# Mutating a minibinder against glucosamine-1-phosphate N-acetyltransferase

The target is glucosamine-1-phosphate N-acetyltransferase from Pseudomonadota.

Target sequence: MGDNISWPTLAVILAAGQGTRMRSQLPKVMHPVGNRPLLGHVLAAVEAAGIEQVAVVLGAGSRPVADYLQRVAPTARLFTQHEQLGTAHALLAARVALQAHEQGCVLVLFGDSPLISPQTLLQLRQTLIDGAAVAVAGFHTQHPGPYGRLLVEEGRLLAIREAKDASPQELAVGFCNGGVMGLRADTCLWLLERIDNQNAQGEYYLTDAVAMANSAGLQVTAVEVDEDDVLGVNDREQLHAAEQLFQQRRRQAVMQSGVSLMAADTVFFSADTQLASDVCIEPCVVFGPGVSVGSGVRVDAFSRLENIRLEQPLNEGVRHA

Starting binder sequence: MDIREILKELLYELAKRYLKQRGRGGGISSDQLQIFMDWADKASIDDLIKMIILLIEKIMRNR

Modelled complex:
Amino acid sequence: MGDNISWPTLAVILAAGQGTRMRSQLPKVMHPVGNRPLLGHVLAAVEAAGIEQVAVVLGAGSRPVADYLQRVAPTARLFTQHEQLGTAHALLAARVALQAHEQGCVLVLFGDSPLISPQTLLQLRQTLIDGAAVAVAGFHTQHPGPYGRLLVEEGRLLAIREAKDASPQELAVGFCNGGVMGLRADTCLWLLERIDNQNAQGEYYLTDAVAMANSAGLQVTAVEVDEDDVLGVNDREQLHAAEQLFQQRRRQAVMQSGVSLMAADTVFFSADTQLASDVCIEPCVVFGPGVSVGSGVRVDAFSRLENIRLEQPLNEGVRHA
Amino acid sequence: MDIREILKELLYELAKRYLKQRGRGGGISSDQLQIFMDWADKASIDDLIKMIILLIEKIMRNR
């Protein structure tokens, strides 16, 4: 029986997309949510999941992304996808890392999914430990739209059907591909090398690994996750939606940690904001990068803070009965 | 004009006065005041009153 402790894990983050719908000179994964690049959120989730081996696949000419990675993830291995030939092609750019990772799990993430949780990564890993060769994060939605459909039968994920290729019956399926995938390390390259580009886009789709694994008699499992956790950012409207979700989650988390927000909807956090318990935040406070607030501090309404440590010892004068 | 509108108008004027009184008001954008008033549109009467009291206290302490 497999042992959780002995399953080494490699995270491969695909960050090679051009991001043309952002209409920006800045690479897509460098756009900020909570003053942190999209890619930075994905890296933080990988770190919080305890995954130490990281590879990142970049597009050609991605110097700002590479410079960022040298600062925040200097041990990550960097690879380049030189042509936009699909997600399986992108993953194969990291072939050297995949070849060296012979045991355990490979988790494949996108650099444009900033709300991915470490819990989702651990669920995928556990599913592989439990016997799956391929695990796919899926979510339920009332509005499947352009999402790939997860075709499940008796607990088995049979295929990921791209919306463009789906029959009318398949289009009605409300269980959709979240984009995050786990593959058993000893099977990953074997599957990737058999994927072809015979499809409407002429691309090598990582999602074809599902059908390939099923044809080989391997176990393929879908893992149910929250739709918000796998939100992808491809345009400015989706970037705005990701910011709103980030702020909503941060507000809830800080209140649960013992912080009072007098008018929560008016307070905006950075990803790196640090607040001790018993902090009170008055309305319309904006936390720019690099702010920490010590216990018992009251942050004045309409403050815009950046690169500052607000500390005062908790004292009896602050805590009137 | 109902009680809610009166409280919101008072709150708006107090916020403007507090921001002016802090000096270097260039650090507070019109966007922050708009966000504050958007909150006030949804806030309970109790919360409006609590915020009015808070702003009065801040204005009086900074004299």

Every structure and every change in binding described here is a computed prediction, not a measurement.

## 1. Y18->K and K58->Q

What happens when the binder takes Y18->K in helix 1 and K58->Q in helix 3?

Prediction: Computed binding goes down, so the starting design remains the parent sequence, the one from which variants are made. In the parent, Y18 hydrogen-bonds to target D300 and rests against target F302, while K58 forms salt bridges with target E282 and D300. The variant cannot be placed reliably on the target. Losing those interactions is a plausible cause, but the mutations are not separated here.

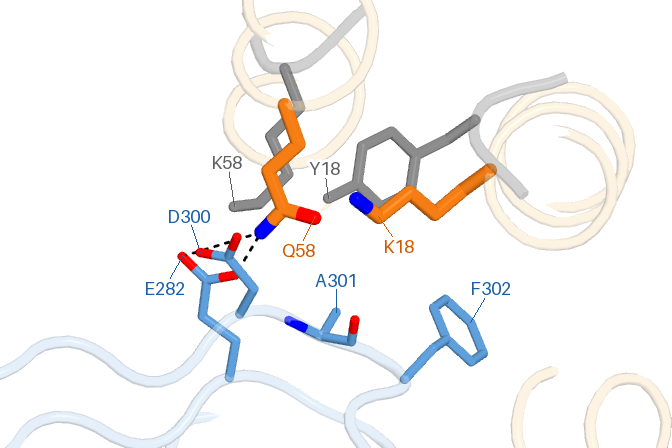
Binder Y18->K and K58->Q, with old side chains in gray, new ones in orange, and target E282, D300, A301 and F302 in blue. In every panel, a dashed line is a polar contact in that particular model; the text counts only contacts that most of the models share.

## 2. K42->R

Does K42->R in binder helix 2 change predicted binding?

Prediction: It is essentially unchanged, and the parent sequence stays. K42 has no lasting contact with the target, whereas arginine forms a salt bridge with target D265. An exposed charge pair may gain little over contact with water.

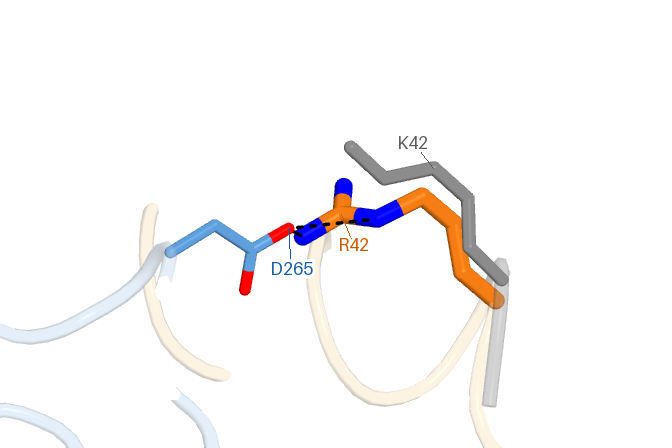
Binder K42->R beside target D265.

## 3. I35->L

How does I35->L in binder helix 2 compare with the parent sequence?

Prediction: The two score about level, so I35 is retained. Isoleucine lies against target T266 and F268, and leucine keeps both while also reaching target C284. Either of these equally sized hydrophobic side chains seems to suit the patch.

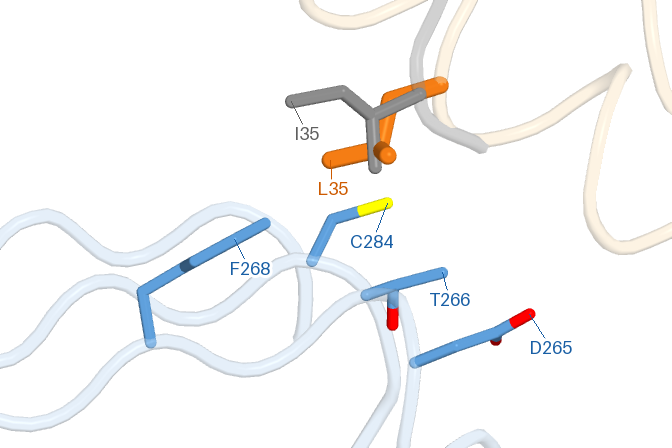
Binder I35->L with target D265, T266, F268 and C284.

## 4. Q32->W and F36->L

What is the effect of combining Q32->W and F36->L in binder helix 2?

Prediction: Computed binding goes up, and this variant becomes the parent sequence. Q32 hydrogen-bonds to the backbone of target C284 and touches target F302 and R304. Tryptophan gives up that bond but spreads across target C284, V286, F302, S303 and R304. At binder position 36, the smaller leucine keeps target C284 and lets go of P283 and F302.

Elsewhere, binder L55 now meets target F302, and binder Y18 loses its hydrogen bond to target D300. Broad aromatic packing may outweigh the losses, though neither mutation can be credited alone.

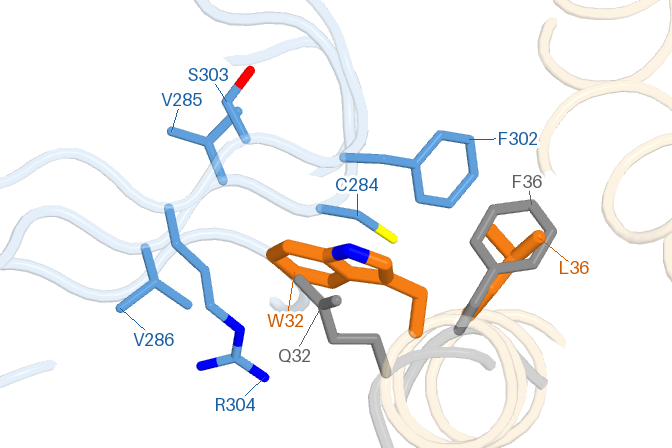
Binder Q32->W and F36->L, the old binder overlaid on the new pose, with target C284, V286, F302, S303 and R304.

## 5. L36->I and R61->D

How does the binder fare with L36->I in helix 2 and R61->D in helix 3?

Prediction: The calculation disfavors the pair, and neither is kept. In the parent, L36 contacts target C284 and R61 only grazes target H320. The variant has no dependable binding geometry to inspect. Isoleucine's branch near the backbone might fit poorly, or aspartate might be unwelcome near the target's acidic residues.

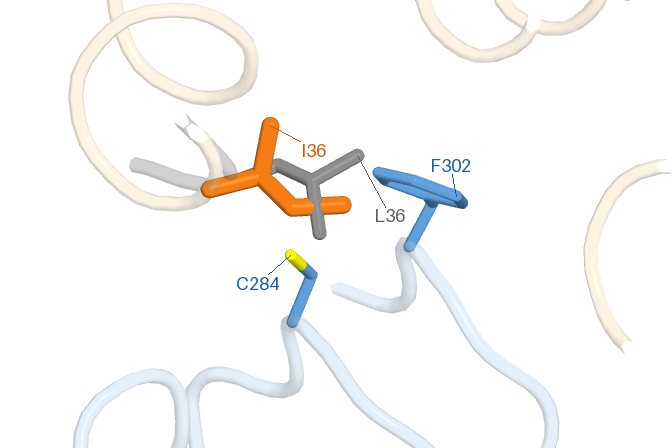
Binder L36->I with target C284 and F302.

## 6. L54->F

What does L54->F in binder helix 3 do to the complex?

Prediction: It is predicted to stabilize the complex and joins the parent sequence. Leucine touches target M262 and P283. Phenylalanine holds on to both and extends to target E282 and A301. The larger, flat side chain probably covers this loop surface more fully, and methionine and proline are both good partners for an aromatic ring.

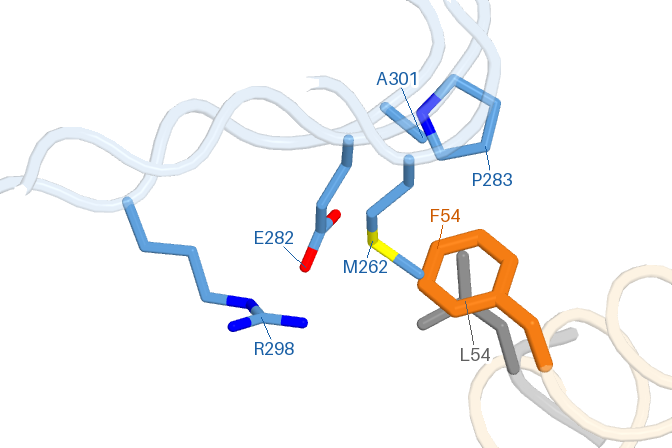
Binder L54->F among target M262, E282, P283, R298 and A301.

## 7. L19->M

Where does L19->M in binder helix 1 score relative to the parent sequence?

Prediction: It scores below the parent, so L19 stays. Both side chains contact target F302. The variant even adds a salt bridge from binder R22 to target D300 and a contact from binder W32 to target V285, so the contacts do not explain the drop. The more flexible methionine may be costlier to hold in place.

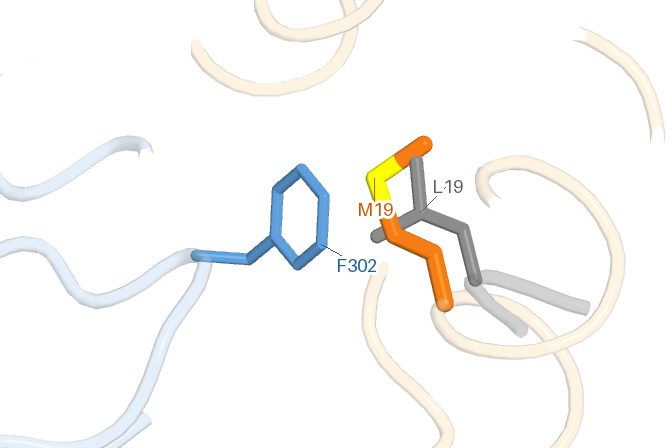
Binder L19->M next to target F302.

## 8. S29->Q and K58->Q

What follows from S29->Q in binder helix 2 together with K58->Q in helix 3?

Prediction: Predicted binding is reduced, and the variant is set aside. Binder position 29 makes no persistent target contact as either serine or glutamine. At position 58, neutral glutamine loses the salt bridges to target E282 and D300 and puts nothing in their place. The missing charge is the likelier cause, although an effect of S29->Q cannot be excluded.

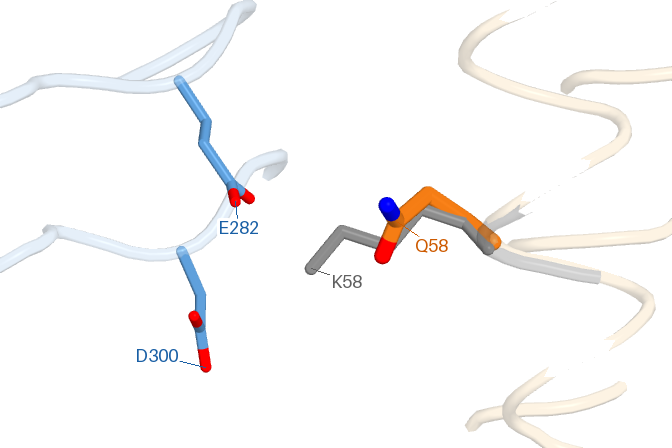
Binder K58->Q with target E282 and D300.

## 9. D31->F

How does the calculation treat D31->F in binder helix 2?

Prediction: The mutation is favored and is carried forward. Aspartate forms a salt bridge with target R304, while phenylalanine lies against both R304 and V286 on the target's strands. The hydrogen bond to the backbone of target F302 also passes from binder R22 to binder R24.

Arginine offers a hydrocarbon stem and a flat head as well as a charge. Covering it and the nearby valine with a ring may be worth more than the original charge pair.

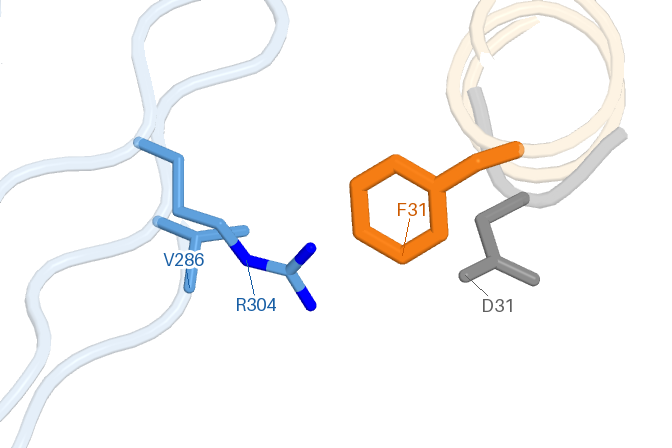
Binder D31->F with target V286 and R304.

## 10. L55->M

Does L55->M in binder helix 3 shift computed binding?

Prediction: Computed binding holds about steady, and the parent keeps L55. Leucine and methionine both sit against target F302. This position appears to tolerate a swap that binder position 19 does not, even though the two face the same target residue.

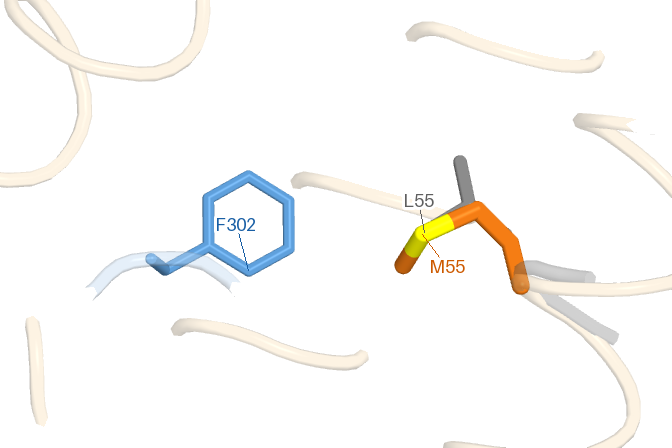
Binder L55->M beside target F302.

## 11. F54->G

What is expected from F54->G in binder helix 3?

Prediction: Computed binding goes down sharply, and F54 stays. Glycine has no side chain to replace the ring that covers target M262, E282, P283 and A301, and the variant's position on the target becomes uncertain. Lost packing probably combines with glycine's tendency to loosen a helix.

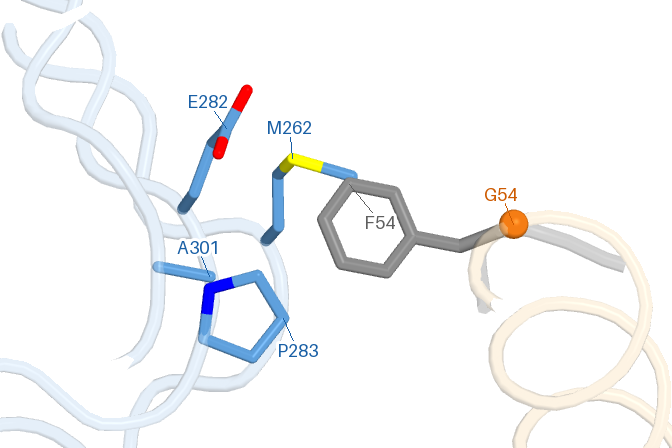
Binder F54->G, the variant overlaid on the parent's pose, with target M262, E282, P283 and A301.

## 12. R61->E

How does the charge reversal R61->E in binder helix 3 turn out?

Prediction: Predicted binding is about the same, and the mutation is not adopted. In this parent, arginine only brushes target E316, and glutamate finds no regular partner. Since a negative charge is tolerated here, charge alone seems unlikely to explain variant 5. That leaves L36->I or aspartate's poor fit to helices as possible causes there.

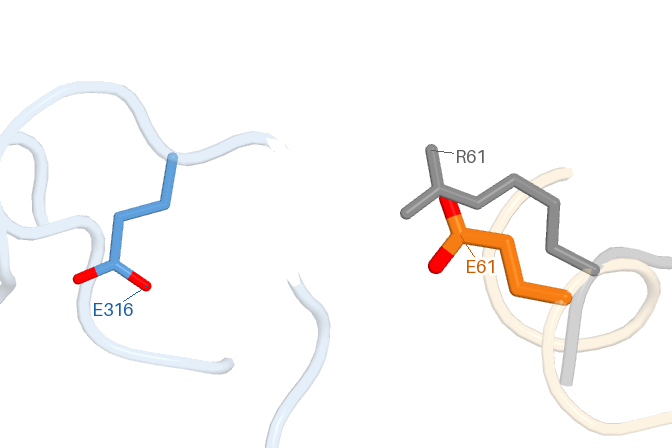
Binder R61->E near target E316.

## 13. R24->A and K58->D

What happens with R24->A in a binder loop and K58->D in helix 3?

Prediction: The pair is predicted to destabilize the complex greatly and is dropped. Alanine cannot make R24's hydrogen bond to the backbone of target F302. Aspartate loses K58's salt bridges with target E282 and D300 and probably repels these acids. The fall is larger than for the variants containing K58->Q, but either mutation could contribute to that difference.

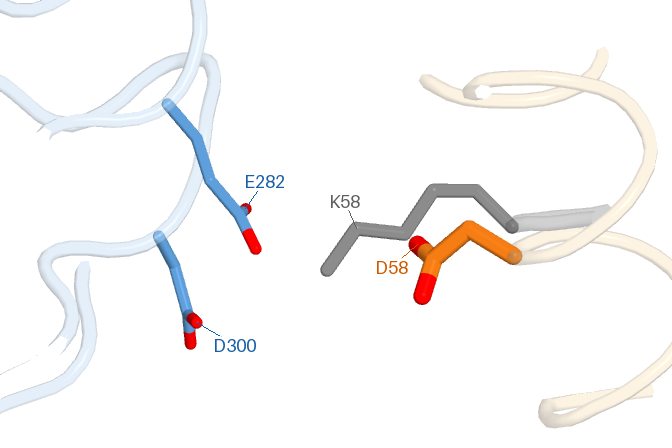
Binder K58->D with target E282 and D300.

## 14. F54->L and L55->I

How do the neighboring mutations F54->L and L55->I in binder helix 3 score?

Prediction: They score below the parent sequence, which stands. Leucine at 54 retains target M262 and P283 but no longer reaches E282 or A301, while isoleucine at 55 still meets target F302. Binder K58 picks up a contact with target A301, and binder R24 loses its bond to the target F302 backbone. The result mirrors variant 6 and suggests that the ring matters, though L55->I may share the cost.

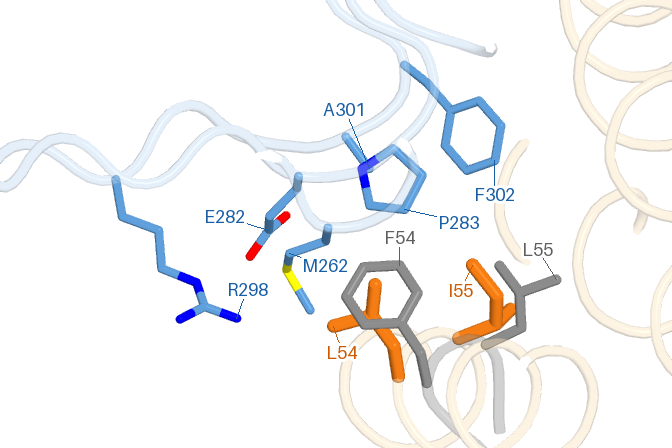
Binder F54->L and L55->I with target M262, E282, P283, A301 and F302.

## 15. L19->I

What does L19->I in binder helix 1 mean for predicted binding?

Prediction: It is reduced, and leucine is retained. Isoleucine still touches target F302, so the contacts alone give no explanation. With methionine also disfavored, this position seems to depend on leucine's particular shape as well as its hydrophobicity.

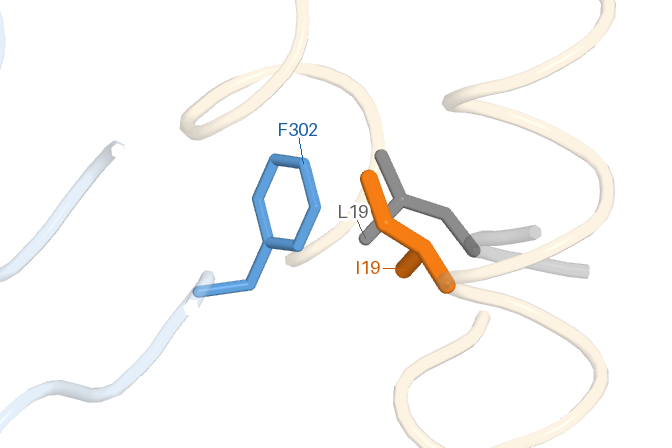
Binder L19->I next to target F302.

## 16. M51->Q and L55->Y

What is the outcome of M51->Q with L55->Y, both in binder helix 3?

Prediction: The calculation strongly disfavors this variant, leaving the parent as it is. In the parent, M51 leans on target P283 and L55 on target F302, but no trustworthy arrangement emerges for the variant. Glutamine may bring a polar group into a nonpolar contact, and tyrosine may crowd the interface or the binder's own core. Their shares cannot be told apart.

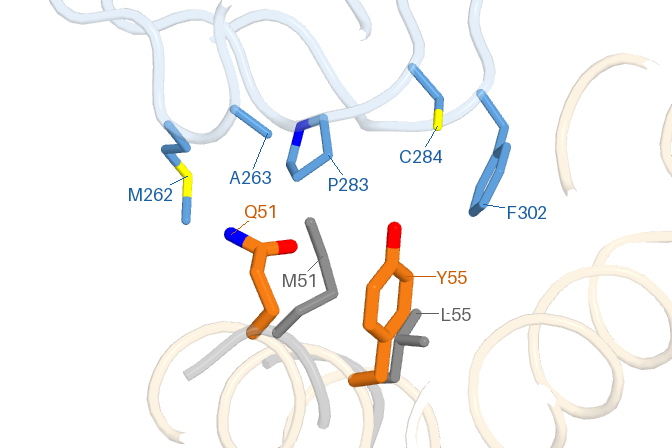
Binder M51->Q and L55->Y with target M262, A263, P283, C284 and F302.

## 17. G27->E and W32->F

How does the complex respond to G27->E and W32->F in binder helix 2?

Prediction: Predicted binding is improved, and both mutations enter the parent sequence. Binder position 27 has no consistent target contact before or after. Phenylalanine at 32 keeps target C284, F302, S303 and R304 but gives up V286, which binder F31 still covers. Binder I35 gains target C284, while binder W39 loses target A263.

The smaller ring may fit better beside F31, or replacing glycine may steady the helix. Neither mutation is tested alone.

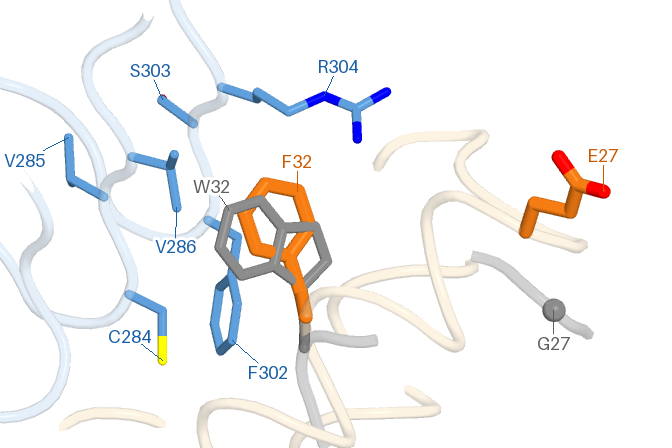
Binder W32->F and G27->E with target C284, V286, F302, S303 and R304.

## What the predictions favor

The best design overall is variant 17, whose computed binding is far above that of the starting binder. It differs from the start by G27->E, D31->F, Q32->F, F36->L and L54->F, and its interface is predicted with confidence.

Final binder sequence: MDIREILKELLYELAKRYLKQRGRGGEISSFFLQILMDWADKASIDDLIKMIIFLIEKIMRNR

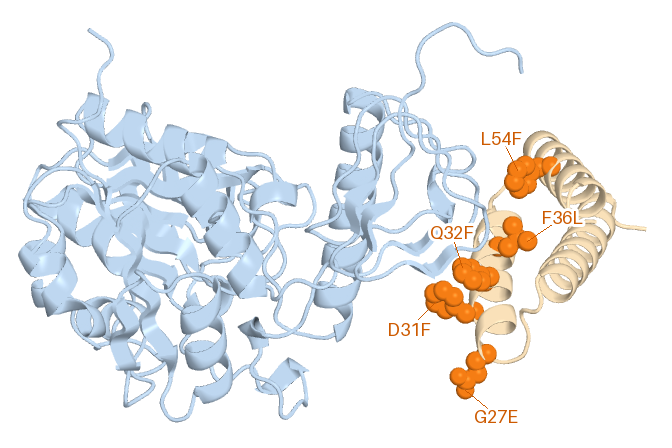
The whole final complex, with the target in pale blue, the binder in pale orange, and side chains that differ from the start as orange spheres.

The predictions favor aromatic side chains on two patches. Binder F31 and F32 cover the target surface formed by C284, V286 and F302 through R304, while binder F54 covers target M262, E282, P283 and A301. Single mutations support the rings at 31 and 54, whereas the evidence for position 32 comes only from pairs.

Around these rings, the modelled interface is largely hydrophobic. Binder Y18, L19 and L55 gather around target F302, with leucine preferred at 19 and leucine or methionine accepted at 55. Binder position 35 takes isoleucine or leucine against target T266 and F268. Binder L36, W39 and M51 meet target C284, T266 and P283, respectively.

Among polar contacts, the calculations point to keeping a positive charge at binder position 58, facing target E282 and D300. Every variant that removes it scores lower, although each carries a second mutation. Binder R22 and R24 add hydrogen bonds to the target backbone at A301 and F302.

The predictions argue against shrinking binder F54, neutralizing or reversing K58, replacing L19 with methionine or isoleucine, and combining glutamine at 51 with tyrosine at 55. A new salt bridge from position 42 or a charge reversal at 61 makes little computed difference, so the favored route is close-fitting nonpolar coverage with the lysine at 58 left in place.